# Reshaping an antibody interface with HypA

The target was the hydrogenase maturation nickel metallochaperone HypA from Candidatus Desantisbacteria.

Target sequence: MHESGIVKGILKKVIAEAQSNQAKKVLKIKLKAGSFEMLTSEHLQYHFSLLSKGSIAEDALIELEEFPGSGITIETLEVE

Starting antibody Fv, numbered sequentially along each chain: VH: QVQLKQSGPGLVQPSQSLSITCTVSGFSLTSYNVHWVRQSPGKGLEWLGVIFVDGSKDYNTPFTSRLSINKDNSKSQVFFKMNSLQSNDTAIYYCARSIKEEEYVFDYWGQGTLVTVSA VL: DILLTQSPVILSVSPGERVSFSCRASQSIDTDLHWYQQRTNGSPRLLIKYEFIPMSGIPSRFSGSGSGTDFTLSINSVESEDIADYYCQQSKQSPPTFGAGTKLELK

Co-folded model of the target and the binder:
Amino acid sequence: MHESGIVKGILKKVIAEAQSNQAKKVLKIKLKAGSFEMLTSEHLQYHFSLLSKGSIAEDALIELEEFPGSGITIETLEVE
Amino acid sequence: QVQLKQSGPGLVQPSQSLSITCTVSGFSLTSYNVHWVRQSPGKGLEWLGVIFVDGSKDYNTPFTSRLSINKDNSKSQVFFKMNSLQSNDTAIYYCARSIKEEEYVFDYWGQGTLVTVSA
Amino acid sequence: DILLTQSPVILSVSPGERVSFSCRASQSIDTDLHWYQQRTNGSPRLLIKYEFIPMSGIPSRFSGSGSGTDFTLSINSVESEDIADYYCQQSKQSPPTFGAGTKLELK
Repeated sequence: MHESGIVKGILKKVIAEAQSNQAKKVLKIKLKAGSFEMLTSEHLQYHFSLLSKGSIAEDALIELEEFPGSGITIETLEVE
Repeated sequence: QVQLKQSGPGLVQPSQSLSITCTVSGFSLTSYNVHWVRQSPGKGLEWLGVIFVDGSKDYNTPFTSRLSINKDNSKSQVFFKMNSLQSNDTAIYYCARSIKEEEYVFDYWGQGTLVTVSA
Repeated sequence: DILLTQSPVILSVSPGERVSFSCRASQSIDTDLHWYQQRTNGSPRLLIKYEFIPMSGIPSRFSGSGSGTDFTLSINSVESEDIADYYCQQSKQSPPTFGAGTKLELK
């Protein structure tokens, strides 16, 4: 899967959750990703920043916890 | 604050040319593209062209022979010129910006310039 | 050029009702579909980019969905300030094109 597609999927879930909680801004996104995904917080942050520009998720900090295996899940969201 | 201010409304005679200046503030023309879009009763919202951050341009095919877009980065101004206007060119003309990476996503728009071409 | 067909032409609703705006593309545009609001005498305002991403300052009652050729903008509880025309616009290819709009009015 292309990195931009992964980020779009993450952002879609983040925005849905933020809206359901009537949040005005997303501050931090904690992710859990398998090591097989070959992802870094820095690369995710870059792609996320491009797509989220001007949105409620703009400038949200991406934190990545790696585990052995594959898959990506959203662990927590920090909102205001 | 991001703002795109357009020169005021115009009455244009048939066959004459139209010039509109879009003066931007709150951002740099070296970081954002500026597009021109018009809105008319007959054709609705219609994209006319763009000047990119690097100064290159792209015009919608029907307008290539009569449209010219230029800019002056140091003055924060974008210049729109369209020649040979006819009555069906009567419309509200907008400038709008896009970020470099999202070339055709128009996040801020000018106030519009009503241009009337007399019959 | 990619044609965007918006329906209906006019939506008449009471405050508090849920409404949906439809936009159909003549060919797949993936998620490269954006929604604008235009109030009377105003300029277009970008509401949602890439079908689902609300711009900062847009009320949470606005949401978008869809992909490929069929897209929807929804307002889950209409307020009087939402009275406007709504346009979809594709950025999949040049020239970017707009739908003809849907007018939202109150009963």

Every structure and effect on binding described here came from computational prediction, and none was measured.

## 1. Light-chain T31S

The light-chain swap T31S, in CDR-L1, left predicted binding about the same. Threonine had hydrogen-bonded to target K8, whereas serine only grazed it, suggesting that this bond contributed little. The starting design remained the parent.

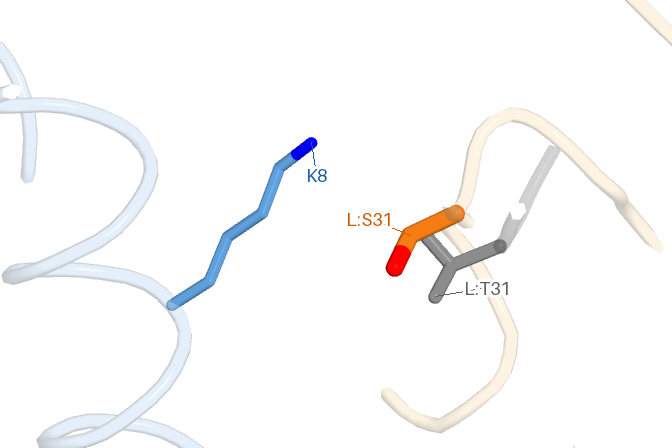
Light-chain T31S beside target K8, with the old side chain in gray, the new one in orange and the target residue in blue. The close-ups each come from a single predicted structure, whose polar contacts are dashed; the text follows the consensus of the predictions, so the two can differ.

## 2. Light-chain I53L

Light-chain I53L, in CDR-L2, gave a far better predicted binder, which became the parent. Leucine kept isoleucine's contacts with the target's helical residues L11, I15 and L51 and also reached target S55, while light-chain S60 gained a contact with target Q22. The two side chains are equal in size, but leucine branches farther from the backbone, a shape that probably suited this hydrophobic patch better.

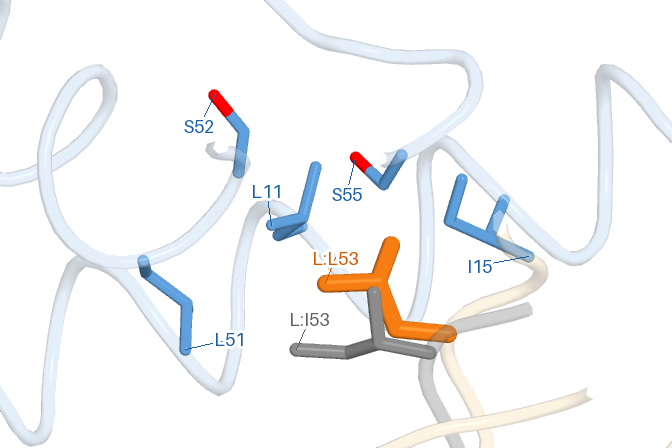
Light-chain I53L among target L11, I15, L51, S52 and S55.

## 3. Light-chain D30R and L53I

The mutant with light-chain D30R and L53I was far inferior by the score and was discarded. D30, in CDR-L1, had made no lasting target contact, while L53 had occupied the hydrophobic patch. The mutant could not be placed reliably on the target, but undoing the previous swap was a plausible cause of the loss.

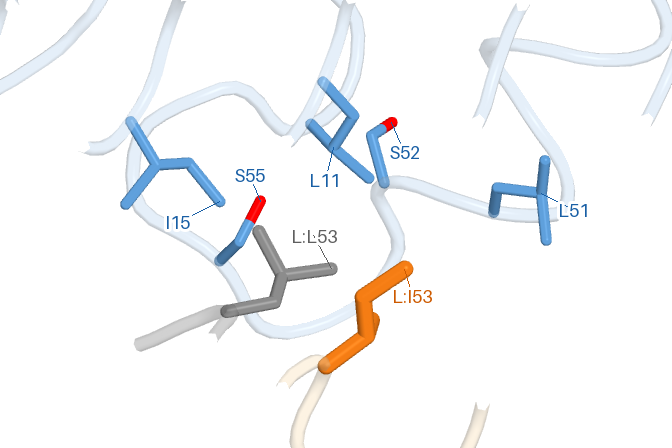
Light-chain L53I with target L11, I15, L51, S52 and S55.

## 4. Light-chain T31S

On the leucine-bearing parent, light-chain T31S made no appreciable difference to predicted binding and was not kept. The hydrogen bond to target K8 again gave way to a glancing contact, apparently at little cost.

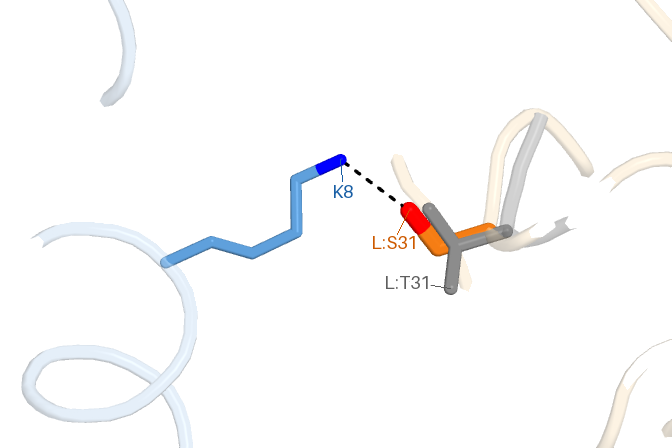
Light-chain T31S next to target K8.

## 5. Light-chain F52W

Light-chain F52W, in CDR-L2, was predicted to destabilize the complex greatly, so phenylalanine stayed. Both rings lay against target K8, L11, K12 and I15. With tryptophan, however, light-chain T31 lost its hydrogen bond to target K8, and light-chain K49 and Y50 lost their respective backbone hydrogen bond and packing with target L51. The larger ring may have pushed these neighbors away from the target.

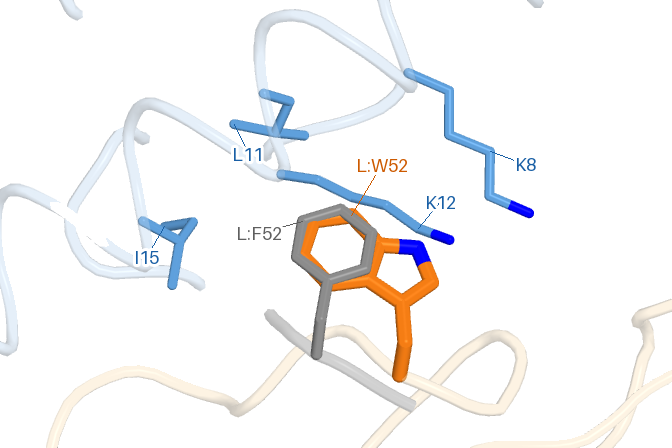
Light-chain F52W against target K8, L11, K12 and I15.

## 6. Heavy-chain S31D and light-chain T31S

Together, heavy-chain S31D and light-chain T31S were expected neither to help nor to hurt, and the parent was retained. Heavy-chain position 31, in CDR-H1, had no persistent target contact with either side chain. The light-chain serine preserved the hydrogen bond to target K8 this time, so that bond did not seem to require threonine's methyl group.

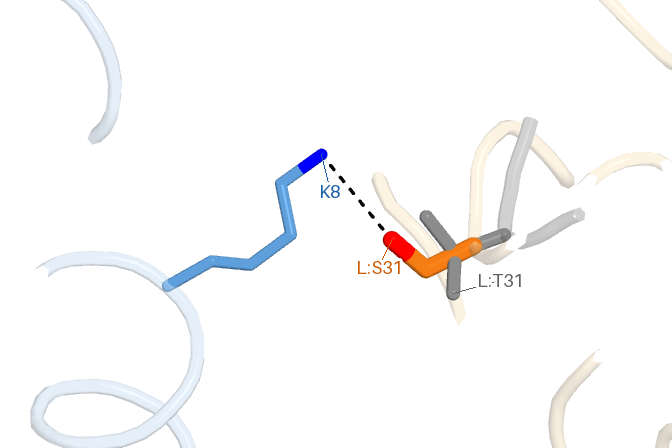
Light-chain T31S and target K8.

## 7. Heavy-chain I99D and light-chain M55L

Heavy-chain I99D with light-chain M55L produced a poorer predicted binder, which was dropped. In CDR-H3, aspartate still packed against target K53 and added a salt bridge to it. In CDR-L2, leucine rested on target G54 as methionine had. Light-chain S56 gained hydrogen bonds to the backbone of target G54 and S55, but light-chain K49 and Y50 lost their hold on target L51. Those losses may have outweighed the new polar contacts, though neither swap could be blamed individually.

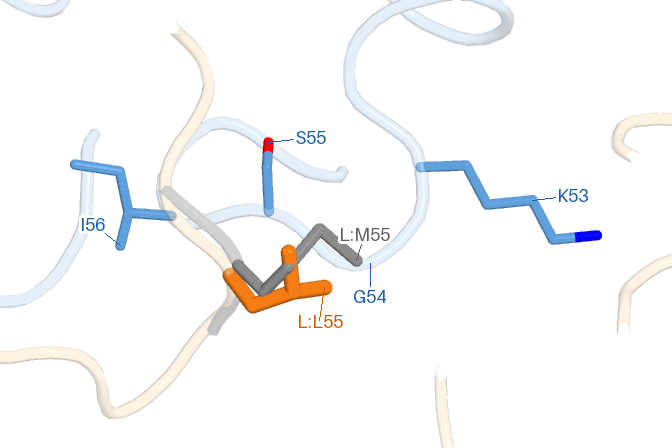
Light-chain M55L beside target K53, G54, S55 and I56.

## 8. Heavy-chain Y32F and light-chain K49V

Pairing heavy-chain Y32F with light-chain K49V was expected to hurt severely, and neither was kept. Y32, in CDR-H1, had hydrogen-bonded to target K53, and the framework residue K49 to the backbone of target L51 and K53. The swaps removed the hydroxyl and amine suited to such bonds. This offered a likely explanation, although no dependable model of the complex emerged.

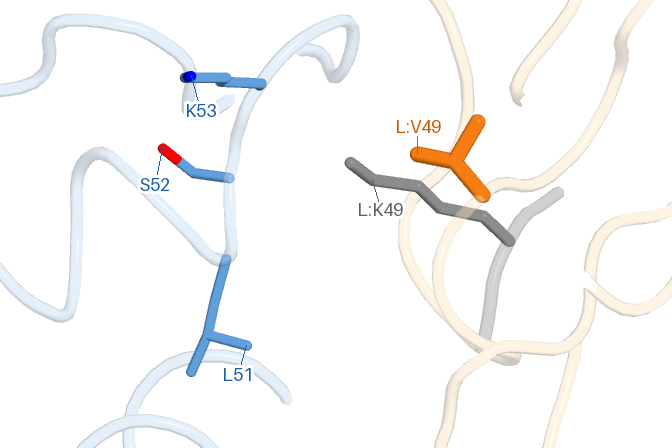
Light-chain K49V near target L51, S52 and K53.

## 9. Light-chain L53N

Light-chain L53N made a far poorer predicted binder, so leucine remained. It had nestled among target L11, I15, L51 and S55, whereas the mutant's placement was uncertain. Asparagine has a similar branched outline, but burying its polar amide in a largely hydrophobic patch was probably costly.

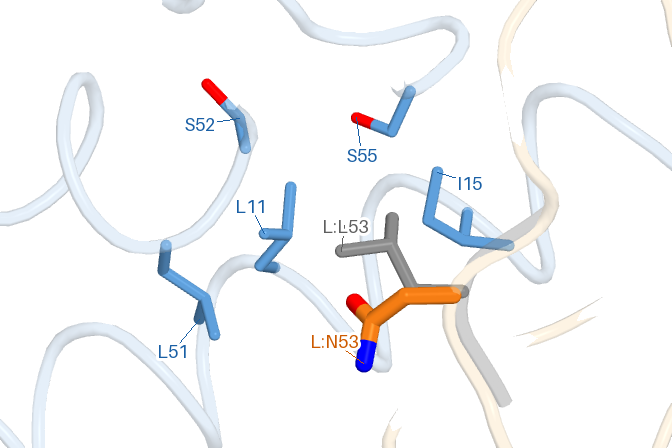
Light-chain L53N overlaid on the parent's pose, with target L11, I15, L51, S52 and S55.

## 10. Heavy-chain E101D

Heavy-chain E101D, in CDR-H3, was about level with the parent by the score and was not adopted. The shorter acid traded packing against target L50 for a salt bridge with target K53, which also gained a hydrogen bond with the backbone of heavy-chain K100. The gains may simply have balanced the lost packing.

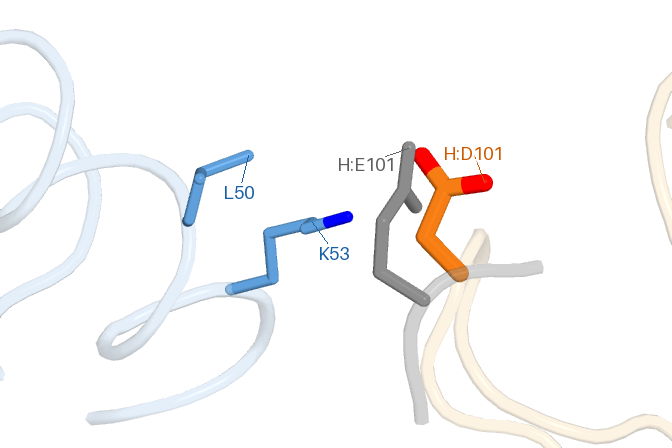
Heavy-chain E101D with target L50 and K53.

## 11. Light-chain L53I and Q93E

Light-chain L53I plus Q93E was predicted to destabilize the complex sharply and was rejected. Position 93, in CDR-L3, had no consistent target contact before or after. Isoleucine still met target L11, I15 and L51 but missed S55, making it the likelier cause, in line with mutant 2.

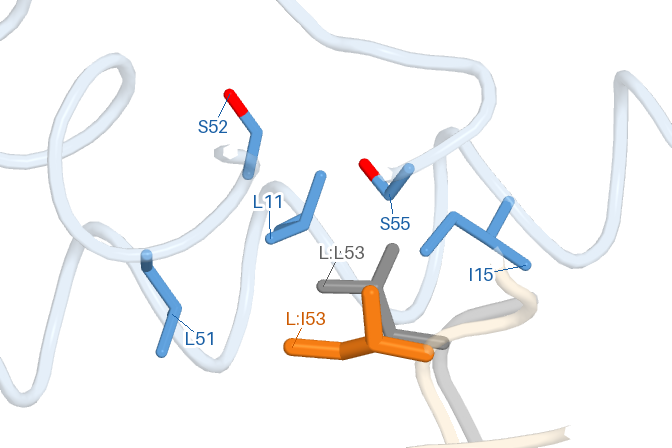
Light-chain L53I amid target L11, I15, L51, S52 and S55.

## 12. Heavy-chain E102S and light-chain Y50F and S56L

Combining heavy-chain E102S with light-chain Y50F and S56L left predicted binding essentially unchanged, and the parent stood. Heavy-chain position 102 gave up only faint contacts with target L50 and L51. Light-chain F50 packed against target L51 without tyrosine's hydroxyl. Light-chain L56 added a contact with target K25 and kept the backbone-to-backbone hydrogen bond with target G54. The main interactions thus survived, which probably explained the tolerance.

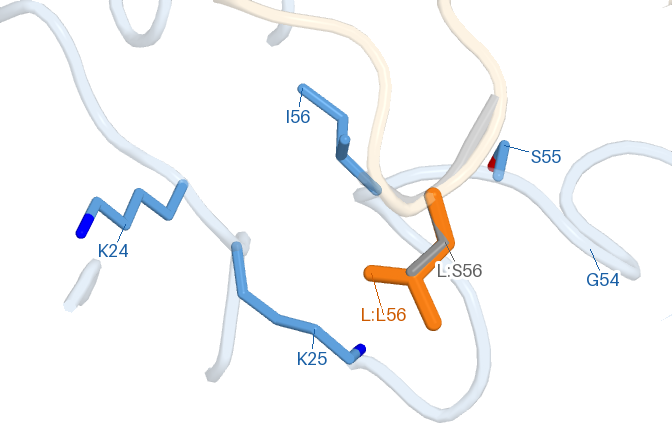
Light-chain S56L beside target K24, K25, G54, S55 and I56.

## 13. Light-chain K49S, Y50D and F52W

With light-chain K49S, Y50D and F52W, the mutant was far inferior by the score and was set aside. Its binding geometry was unresolved. Serine was probably too short to replace lysine's bonds to the target backbone, aspartate put a charge where a ring had met target L51, and F52W had already been unfavorable alone.

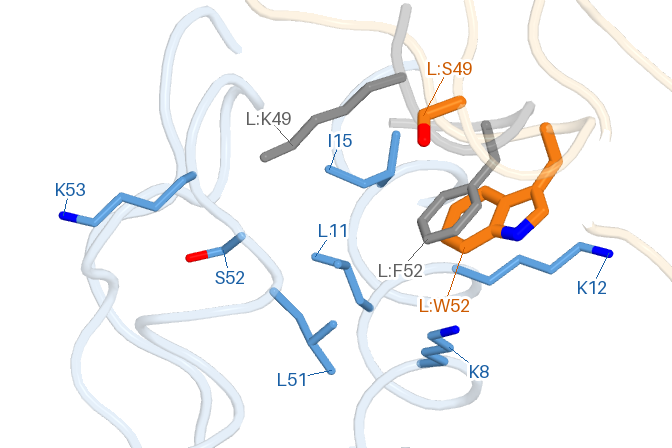
Light-chain F52W and K49S with target K8, L11, K12, I15, L51, S52 and K53.

## 14. Light-chain Y50V, F52R and M55T

The light-chain swaps Y50V, F52R and M55T were expected to hurt greatly and were not carried forward. No trustworthy arrangement of the complex was found. Valine and threonine shortened side chains that had touched target L51 and G54, respectively. Arginine plausibly suited neither hydrophobic target L11 and I15 nor positively charged target K8 and K12, but the three effects could not be separated.

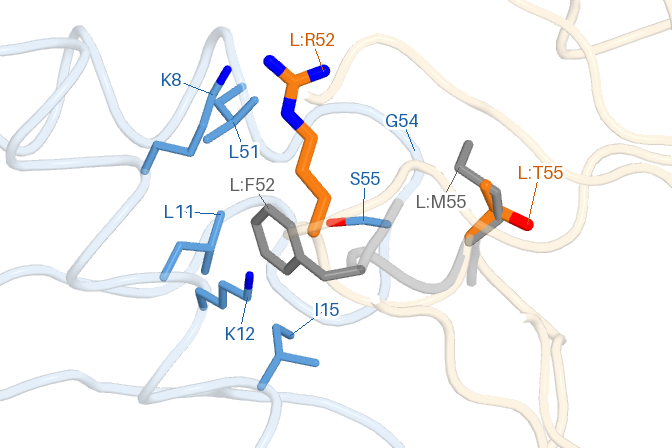
Light-chain F52R and M55T overlaid on the parent's pose, with target K8, L11, K12, I15, L51, G54 and S55.

## 15. Heavy-chain K100G and light-chain T31S

Heavy-chain K100G with light-chain T31S yielded a better predicted binder, the new parent. The contacts did not explain why: heavy-chain position 100, in CDR-H3, had no stable target contact either way, and light-chain S31 merely brushed target K8 and K12 where threonine had bonded to K8. Because T31S alone had been neutral on this parent, glycine probably mattered, perhaps by freeing the loop or removing a positive charge near a lysine-rich surface.

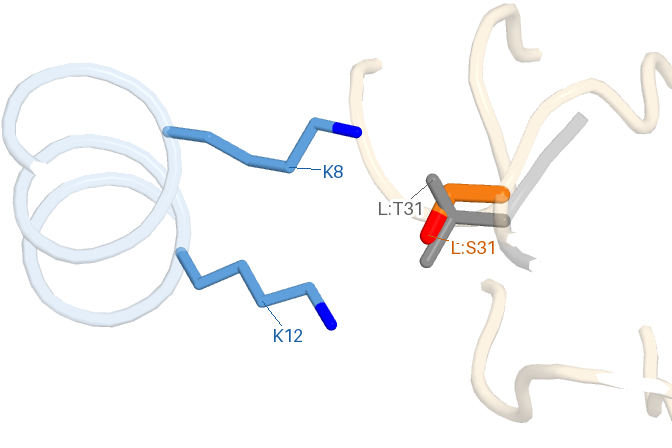
Light-chain T31S near target K8 and K12.

## 16. Light-chain L53I

On its own, light-chain L53I was predicted to destabilize the complex strongly, and leucine was retained. In this parent, leucine touched target I15, L51 and S55. Isoleucine touched target L11, I15 and L51, and light-chain S60 lost its contact with target Q22. This mirrored mutant 2 and suggested that branching at this position influenced how the surrounding light chain settled.

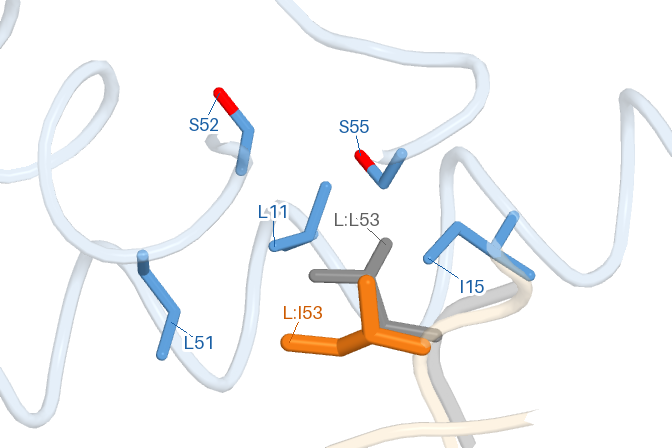
Light-chain L53I alongside target L11, I15, L51, S52 and S55.

## 17. Heavy-chain E101N and E102Q and light-chain Y50N

The mutant carrying heavy-chain E101N and E102Q and light-chain Y50N was superior by the score and became the parent. Heavy-chain E101 had lacked a steady contact in the preceding parent, whereas N101 hydrogen-bonded to the backbone of target L50. Heavy-chain position 102 lost its marginal contacts, and light-chain N50 still packed against target L51. Light-chain S56 added hydrogen bonds to the backbone of target G54 and S55. Amides can donate hydrogen bonds to backbone carbonyls, as carboxylates cannot, which may have helped, but no single swap could be credited.

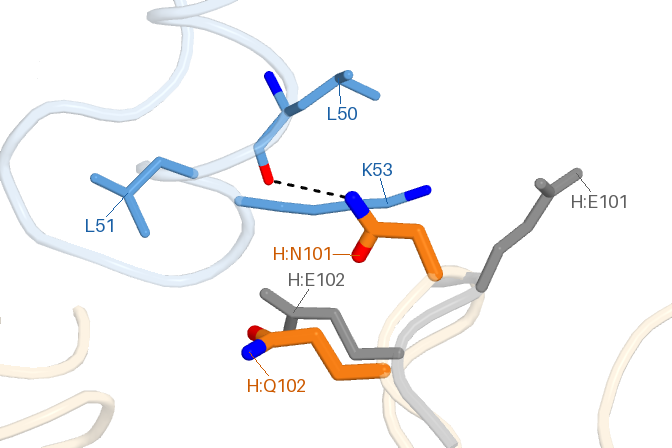
Heavy-chain E101N and E102Q with target L50, L51 and K53.

## What the predictions favored

The best design carried heavy-chain K100G, E101N and E102Q and light-chain T31S, Y50N and I53L. It was a far better predicted binder than the start, with a confidently modelled interface.

Final sequence: VH: QVQLKQSGPGLVQPSQSLSITCTVSGFSLTSYNVHWVRQSPGKGLEWLGVIFVDGSKDYNTPFTSRLSINKDNSKSQVFFKMNSLQSNDTAIYYCARSIGNQEYVFDYWGQGTLVTVSA VL: DILLTQSPVILSVSPGERVSFSCRASQSIDSDLHWYQQRTNGSPRLLIKNEFLPMSGIPSRFSGSGSGTDFTLSINSVESEDIADYYCQQSKQSPPTFGAGTKLELK

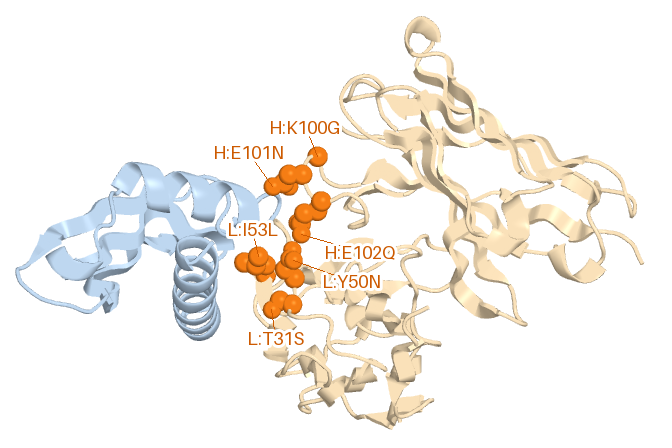
The whole final complex, with the target in pale blue, the binder in pale orange and side chains that differ from the start as orange spheres.

CDR-L2 and the nearby framework carried most of the interface. Against the hydrophobic patch of target L11, I15 and L51, the predictions favored closely fitting nonpolar side chains: phenylalanine at light-chain position 52 and leucine at 53. Around this core, light-chain K49, P54 and S56 hydrogen-bonded to the target backbone between L51 and I56, and light-chain E51, which was never varied, formed a salt bridge with target K12.

In heavy-chain CDR-H3, I99 lay against target K53, and the favored combinations placed glycine and two neutral amides at positions 100 to 102. Light-chain positions 31, 50 and 56 tolerated some variation.

The predictions argued against isoleucine or asparagine at light-chain position 53, tryptophan at 52, and combinations that removed light-chain K49. Neither mutant that added a salt bridge to target K53 improved predicted binding, so preserving the core's shape and the backbone hydrogen bonds appeared more valuable than pairing that charge.